# Binder edits against a bacterial lipoyl-binding domain-containing protein

Target sequence: MQNENELRKLNIDETIYETEVPDSFNKRWIPPDIRLVNAFIPGTVVEVKTTAGTVVKEGDVLLILDAMKMYNEITAPVSGTVDVVAVSAGERVEKNQLLVRLK

Starting binder: GNEDDEEIKEFLYQIYNIMKEELKKSGKPISVQIRLKGYGFRNIIKSIDDVEKFYKFLLIVFVEDQ

Computed backbone of the complex, before any changes:
């Protein structure tokens, strides 16, 4: 209910922009299980910043993915406990490959 | 379809413009975090060139690589 109506957020430093996301965006980008943190683009894992058993909050950085010559910090989409870290630093990953599973 | 792509492109272009304005206002590198339901990632944007790269990245991720 409340989570279903939450605004999408763009956070730039300490400024949060709450924008109305197009309906087509929502249809395209809601994964079936948000506790499965998958790569949304192919890349190479630069660093893994978490381990199984770690308690994380939404927004905590889990790992760094080098994609398109940019370092992308992959963050926890929800709070939880890290169940599995499925990748290692230096590993090439493909789109939709599991990176981290939360519980 | 193509209508959905154009709506998403317009949304991403708004984000692109916000990033450019915030970079100008701050005069220093900015941290840009995008939070969608089920997805989260963050990038450090140090220059206008980085804004252009990140905008292209967003187009690929959210429009082209479907």
């Amino acid at each position: 209910m409340q989570n279903e109506n939450e605004l999408r957020k763009l956070n730039i430093d300490e400024t949060i922009y709450e924008t109305e996301v197009p309906d087509s965006f929502n249809k395209r980008w809601i994964p079936p299980d948000i506790r499965l943190v998958n790569a949304f683009i192919p890349g190479t894992v630069v660093e893994v910043k978490t381990t199984a058993g770690t308690v994380v909050k939404e927004g905590d950085v889990l790992l760094i993915l080098d994609a398109m010559k940019m370092y992308n910090e992959i963050t926890a989409p929800v709070s939880g406990t890290v169940d599995v870290v499925a990748v290692s630093a230096g590993e090439r990953v493909e789109k939709n490959q599991l990176l981290v599973r939360l519980k | 379809g193509n209508e959905d792509d154009e709506e998403i492109k317009e949304f991403l272009y708004q984000i692109y413009n916000i990033m450019k304005e915030e970079l100008k206002k701050s005069g220093k590198p900015i941290s840009v975090q995008i939070r969608l339901k089920g997805y989260g990632f963050r990038n450090i944007i140090k220059s206008i060139d980085d804004v252009e790269k990140f905008y292209k990245f967003l187009l690929i991720v959210f429009v082209e690589d479907q």

All structures and outcomes here came from computation, and no affinity was measured.

## Gly40Ser and Phe57Met

Computed for Gly40Ser with Phe57Met: much tighter binding than the starting design. In the binder's second strand, Ser40 kept glycine's backbone pairing with target Thr75, adding a side-chain hydrogen bond to it and contact with target Pro77. In the second helix, flexible Met57 traded target Ile41 for Met70 while staying against Phe40, Met68 and Asn72. Either edit could have improved the fit. This variant became the template, the best design so far and the base for further edits.

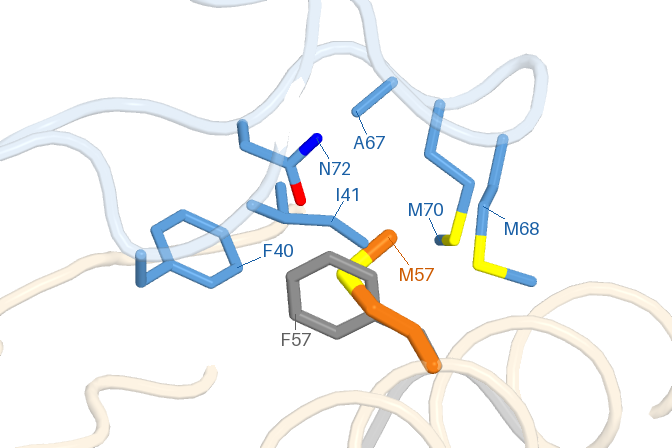
Phe57Met near target Phe40, Ile41, Met68 and Met70, with the old side chain gray, the new one orange and target residues blue. These views use one predicted model apiece and draw its polar contacts as dashes; the text follows the consensus of the predictions, so the two can differ.

## Arg35Gln and Tyr39Phe

Introducing Arg35Gln and Tyr39Phe brought a decline in predicted binding. In the first strand, Gln35 made new hydrogen bonds but gave up arginine's salt bridge to target Glu58. Phe39 still touched target Phe40 but lacked the hydroxyl that had bonded to target Asn96. The polar losses apparently outweighed the gains.

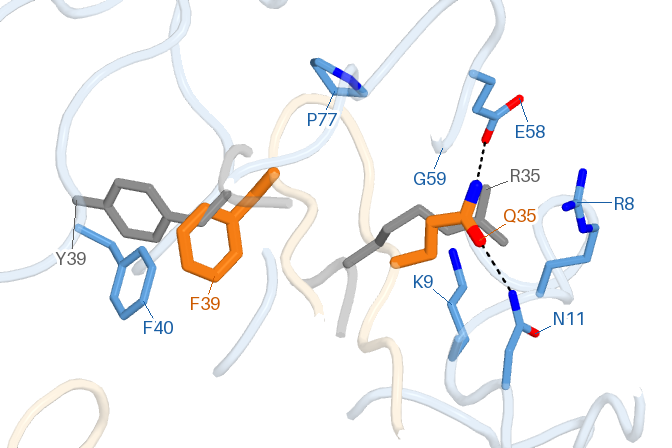
Arg35Gln and Tyr39Phe near target Asn11, Phe40 and Glu58.

## Gly38Ala and Ser40Ile

When Gly38Ala and Ser40Ile went into the template, predicted affinity fell sharply. The variant could not be placed reliably on the target, so its contacts were unknown. Alanine may have strained the loop near target Trp29, or branched isoleucine may have crowded the space serine occupied beside target Thr75.

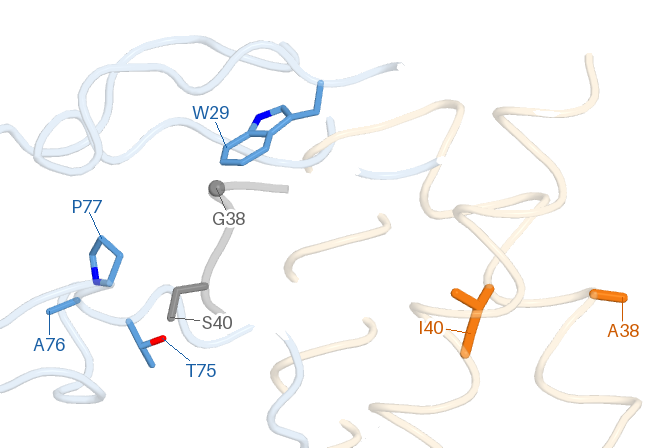
Gly38Ala and Ser40Ile laid onto the template's pose, near target Trp29, Thr75 and Pro77.

## Phe41Val and Asp65Asn

Against the template, Phe41Val with Asp65Asn lost on predicted binding. The smaller Val41 still reached target Phe40, but the strand's backbone hydrogen bond from this position to target Thr75 disappeared. In the binder's tail, neutral Asn65 kept a backbone hydrogen bond to target Lys95 without aspartate's salt bridge. Either loss could have mattered.

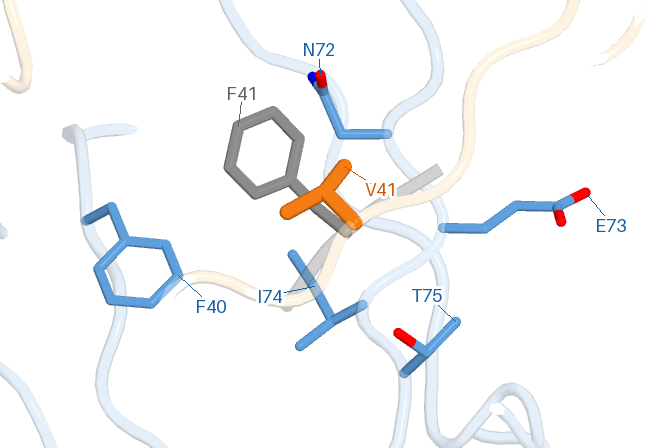
Phe41Val near target Phe40, Asn72 and Thr75.

## Leu36Ile and Asp65Glu

Computed for Leu36Ile with Asp65Glu: weaker binding. Ile36, in the first strand, retained target Phe25 but lost Val21. Glu65 kept its charge yet scarcely reached target Lys95, and hydrogen bonds to target Thr75 were lost elsewhere. Side-chain shape and length seemed to matter even when chemistry was conserved.

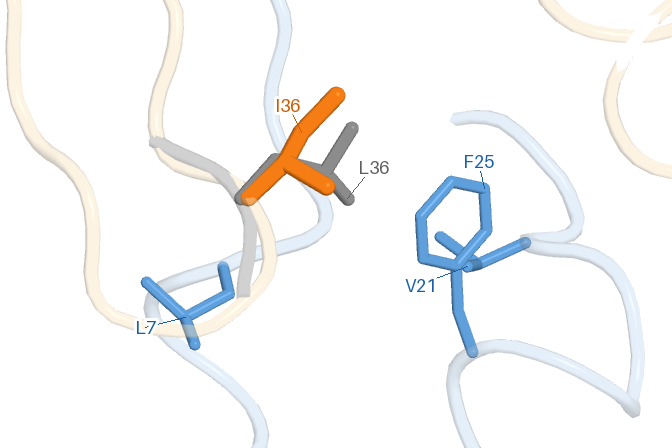
Leu36Ile near target Val21 and Phe25.

## Asp4Ser and Tyr39Arg

Making Asp4Ser and Tyr39Arg led to poorer predicted binding. Near the start of the first helix, Asp4 had hydrogen-bonded to target Ser24, which serine only grazed. Arg39 lay against target Phe40 but, like phenylalanine earlier, missed Asn96, suggesting a role for tyrosine's hydroxyl.

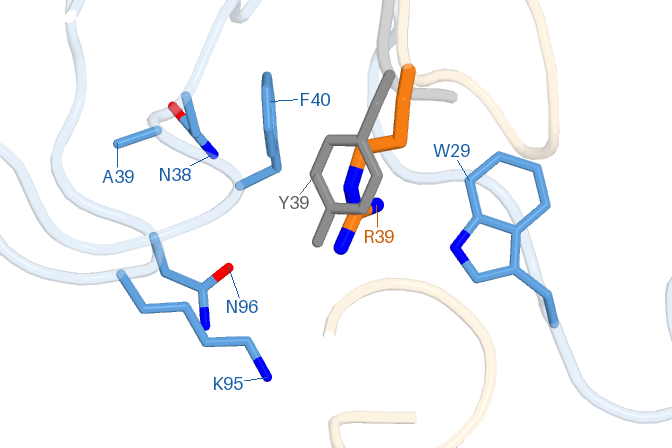
Tyr39Arg near target Phe40, Lys95 and Asn96.

## Asp4Leu and Met57Pro

With Asp4Leu and Met57Pro in the binder, modelled affinity fell. Leu4 largely let go of target Ser24. Pro57 lost methionine's contacts with target Phe40, Met68, Met70 and Asn72. Proline was probably too short for this mostly hydrophobic patch, and it also tends to disrupt helices.

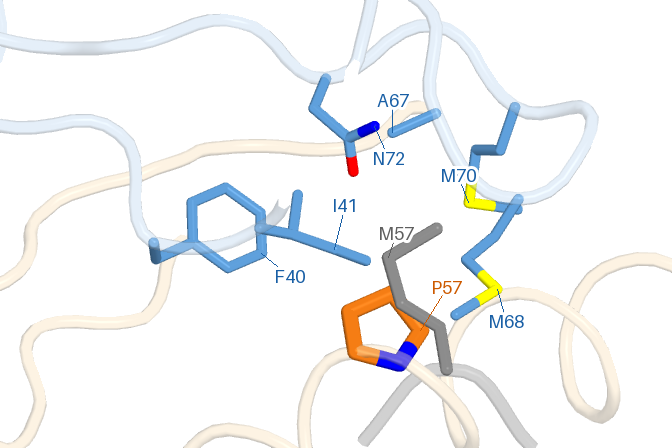
Met57Pro near target Phe40, Met68, Met70 and Asn72.

## Arg42Met and Asp65Leu

Compared with the template, Arg42Met with Asp65Leu was expected to bind less well. Met42 preserved the second strand's pairing with target Glu73, and Leu65 stayed beside target Lys95. Neither could form the salt bridge its predecessor had made, a plausible cause of the decline.

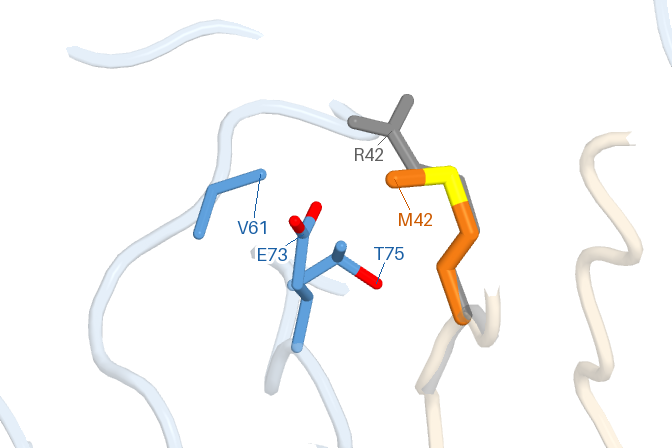
Arg42Met near target Glu73 and Thr75.

## Asp4Phe and Ser40Gly

Computed for Asp4Phe with Ser40Gly: much weaker binding. Phe4 touched target Ser24 without hydrogen-bonding to it. Gly40 still paired with target Thr75 but lost serine's extra hydrogen bond and its contact with target Pro77. This hinted that Ser40 had contributed to the first variant's gain, although the accompanying edit prevented a clean test.

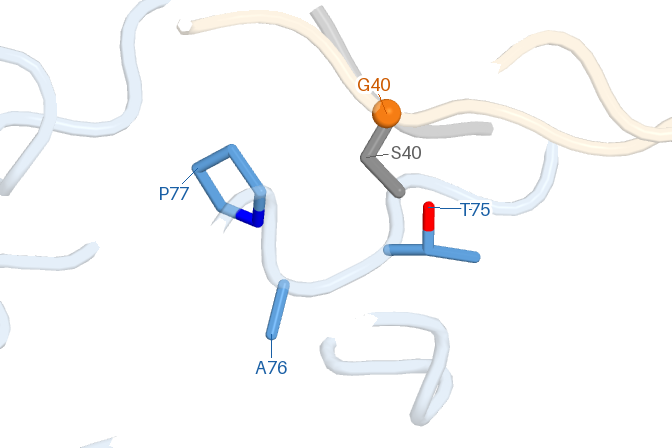
Ser40Gly near target Thr75, Ala76 and Pro77.

## Asp4Thr and Asn43Arg

Introducing Asp4Thr and Asn43Arg produced a large decline in predicted binding. Thr4 lost the hydrogen bond to target Ser24. In the second strand, Arg43 still bonded to the backbone of target Tyr71 but no longer to Asn72. It rested against target Met70, perhaps displacing binder Lys53 and Phe54, which both lost that contact.

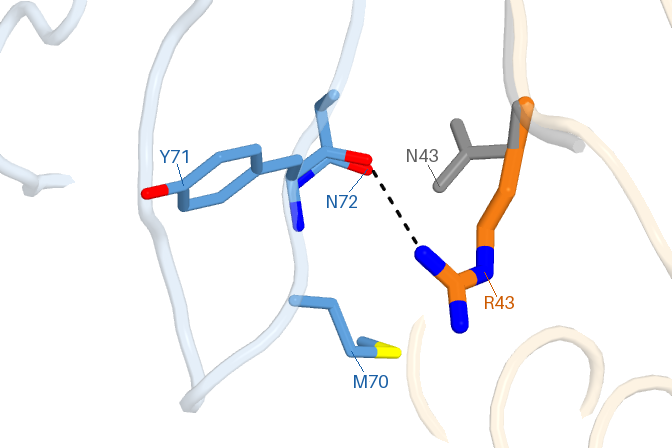
Asn43Arg near target Met70, Tyr71 and Asn72.

## Asn43Leu and Lys53Tyr

When Asn43Leu and Lys53Tyr were put in, predicted affinity dropped steeply. Nonpolar Leu43 lost the hydrogen bonds to target Tyr71 and Asn72. In the second helix, Tyr53 reached target Met68 as well as Met70, while binder Met57 lost Met70 and Asn72. The added ring apparently could not make up for these losses.

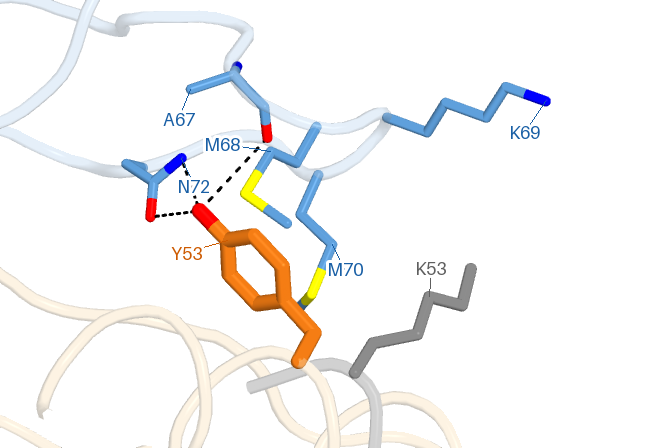
Lys53Tyr near target Met68, Met70 and Asn72.

## Glu7Tyr and Phe54Gly

Against the template, Glu7Tyr with Phe54Gly was predicted to bind more weakly. In the first helix, Tyr7 kept contact with target Pro22 but lost the hydrogen bond to Ser24. Gly54 removed a ring that had covered target Met70, and may also have loosened the second helix.

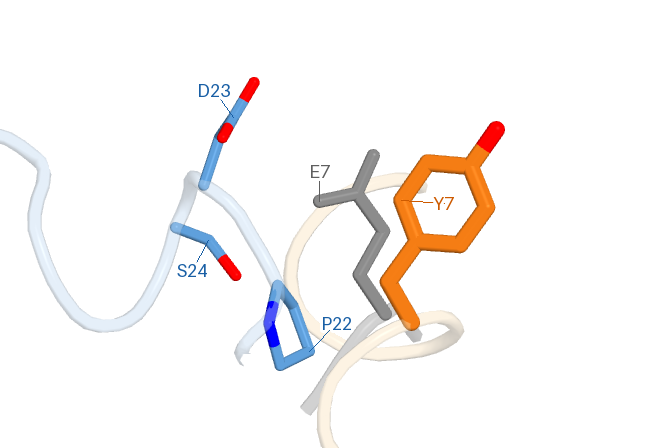
Glu7Tyr near target Pro22, Asp23 and Ser24.

## Val32Pro and Gln33Met

For Val32Pro with Gln33Met, computed binding was weaker. Pro32, a poor fit for most strands, drew away from target Ile12. Met33 kept the backbone pairing with target Asn11 but replaced a hydrogen bond to target Thr75 with simple contact. Both changes may have weakened the first strand's hold.

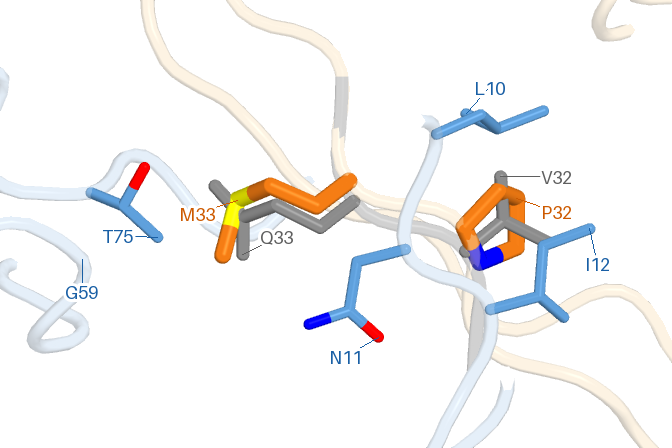
Val32Pro and Gln33Met near target Asn11, Ile12 and Thr75.

## Glu22Val and Asn43Thr

Introducing Glu22Val and Asn43Thr brought no clear shift in predicted binding, and the template stayed. In the first helix, Val22 remained against target Ile12 and Tyr17 without glutamate's hydrogen bond. Thr43 lost the bond to target Tyr71 but, unlike arginine and leucine, kept the one to Asn72, which may explain why it was tolerated.

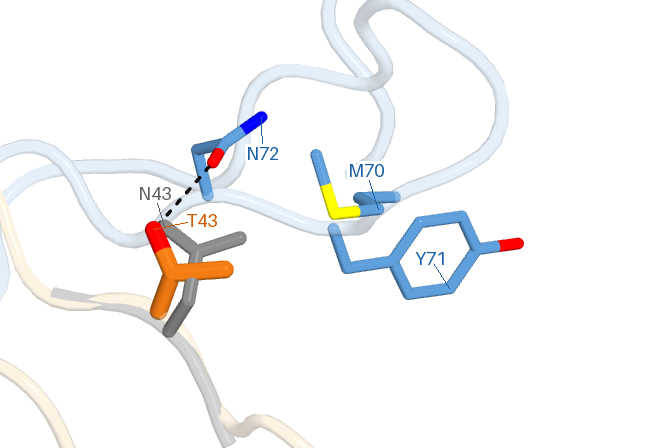
Asn43Thr near target Met70, Tyr71 and Asn72.

## Phe11Tyr and Lys37Ala

With Phe11Tyr and Lys37Ala in the binder, predicted affinity rose. In the first helix, Tyr11 kept the ring's contacts with target Thr19, Pro22 and Phe25, added Glu20 and Val21, and hydrogen-bonded to Thr19. In the loop between the strands, Ala37 still touched target Phe25 and Trp29, though a backbone hydrogen bond to Trp29 was lost. The new hydroxyl offered a plausible explanation, but neither edit was tested alone. This variant became the template.

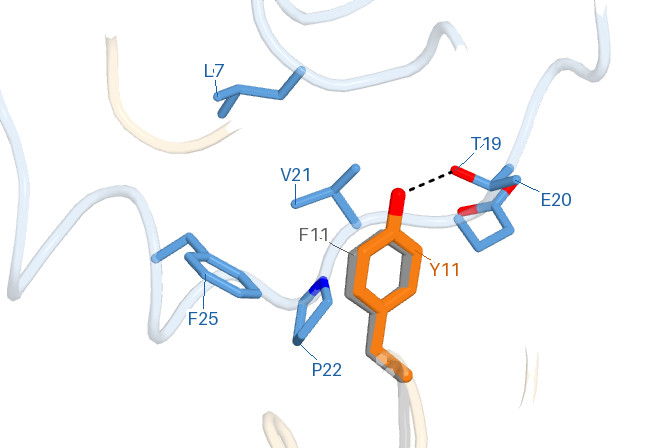
Phe11Tyr near target Thr19, Val21, Pro22 and Phe25.

## Tyr11Lys and Ile30Val

Against the new template, Tyr11Lys with Ile30Val roughly tied on predicted binding and was not kept. Lys11 left tyrosine's patch for a salt bridge with target Glu14, while Val30, in the first strand, moved from target Ile12 and Asp13 to Arg8. The first helix also lost its contacts with target Ser24. These shifts suggested a different pose, and the contacts did not explain the tie.

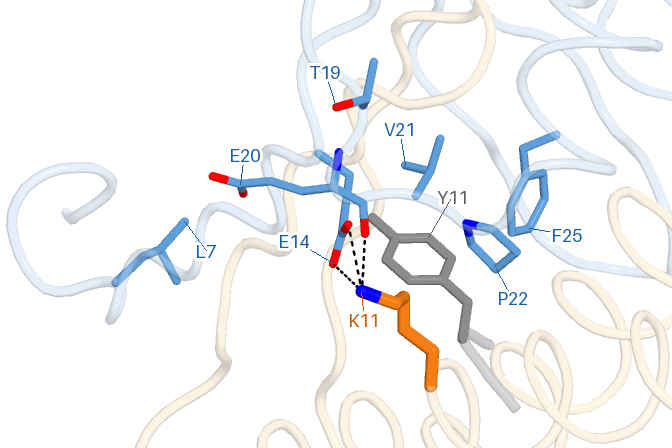
Tyr11Lys near target Glu14, Thr19 and Phe25.

## Final design

The best design carried Phe11Tyr, Lys37Ala, Gly40Ser and Phe57Met. It had a confidently modelled interface and was predicted to bind far better than the start.

Final sequence: GNEDDEEIKEYLYQIYNIMKEELKKSGKPISVQIRLAGYSFRNIIKSIDDVEKFYKMLLIVFVEDQ

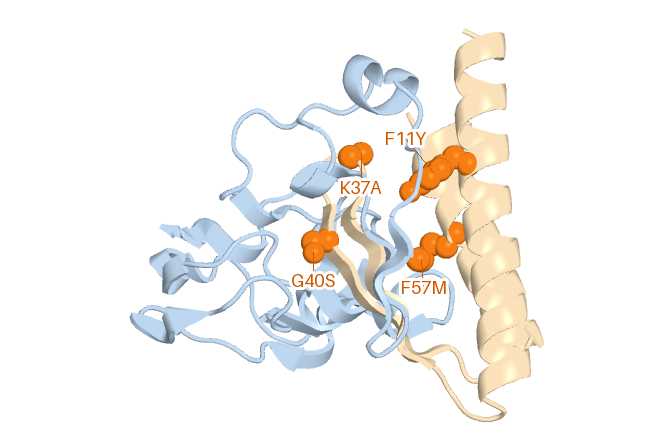
The final complex, with the target pale blue, the binder pale orange and side chains that differ from the start as orange spheres.

## What the predictions favored

Because edits came in pairs, preferences at single positions were inferred. The models favored binder strands pairing with target Asn11 and Asp13 on one side and Glu73 and Thr75 on the other. Small polar side chains suited the second strand: serine at binder position 40 for target Thr75, and asparagine or threonine at 43 for target Asn72.

Hydrophobic contact came from binder Leu36 against target Phe25, Phe41 and Met57 around target Phe40, and Phe54 against target Met70. Tyrosines at binder positions 11 and 39 combined packing with hydrogen bonds to target Thr19 and Asn96, although position 11 also tolerated lysine in an apparently shifted pose.

The predictions also favored keeping binder Arg35, Arg42 and Asp65 opposite target Glu58, Glu73 and Lys95, and binder Asp4 and Glu7 beside target Ser24. Changes to avoid included neutralizing those charges, placing proline at binder position 32 or 57, putting glycine at 54, and adding bulk at 38, 40 or 43.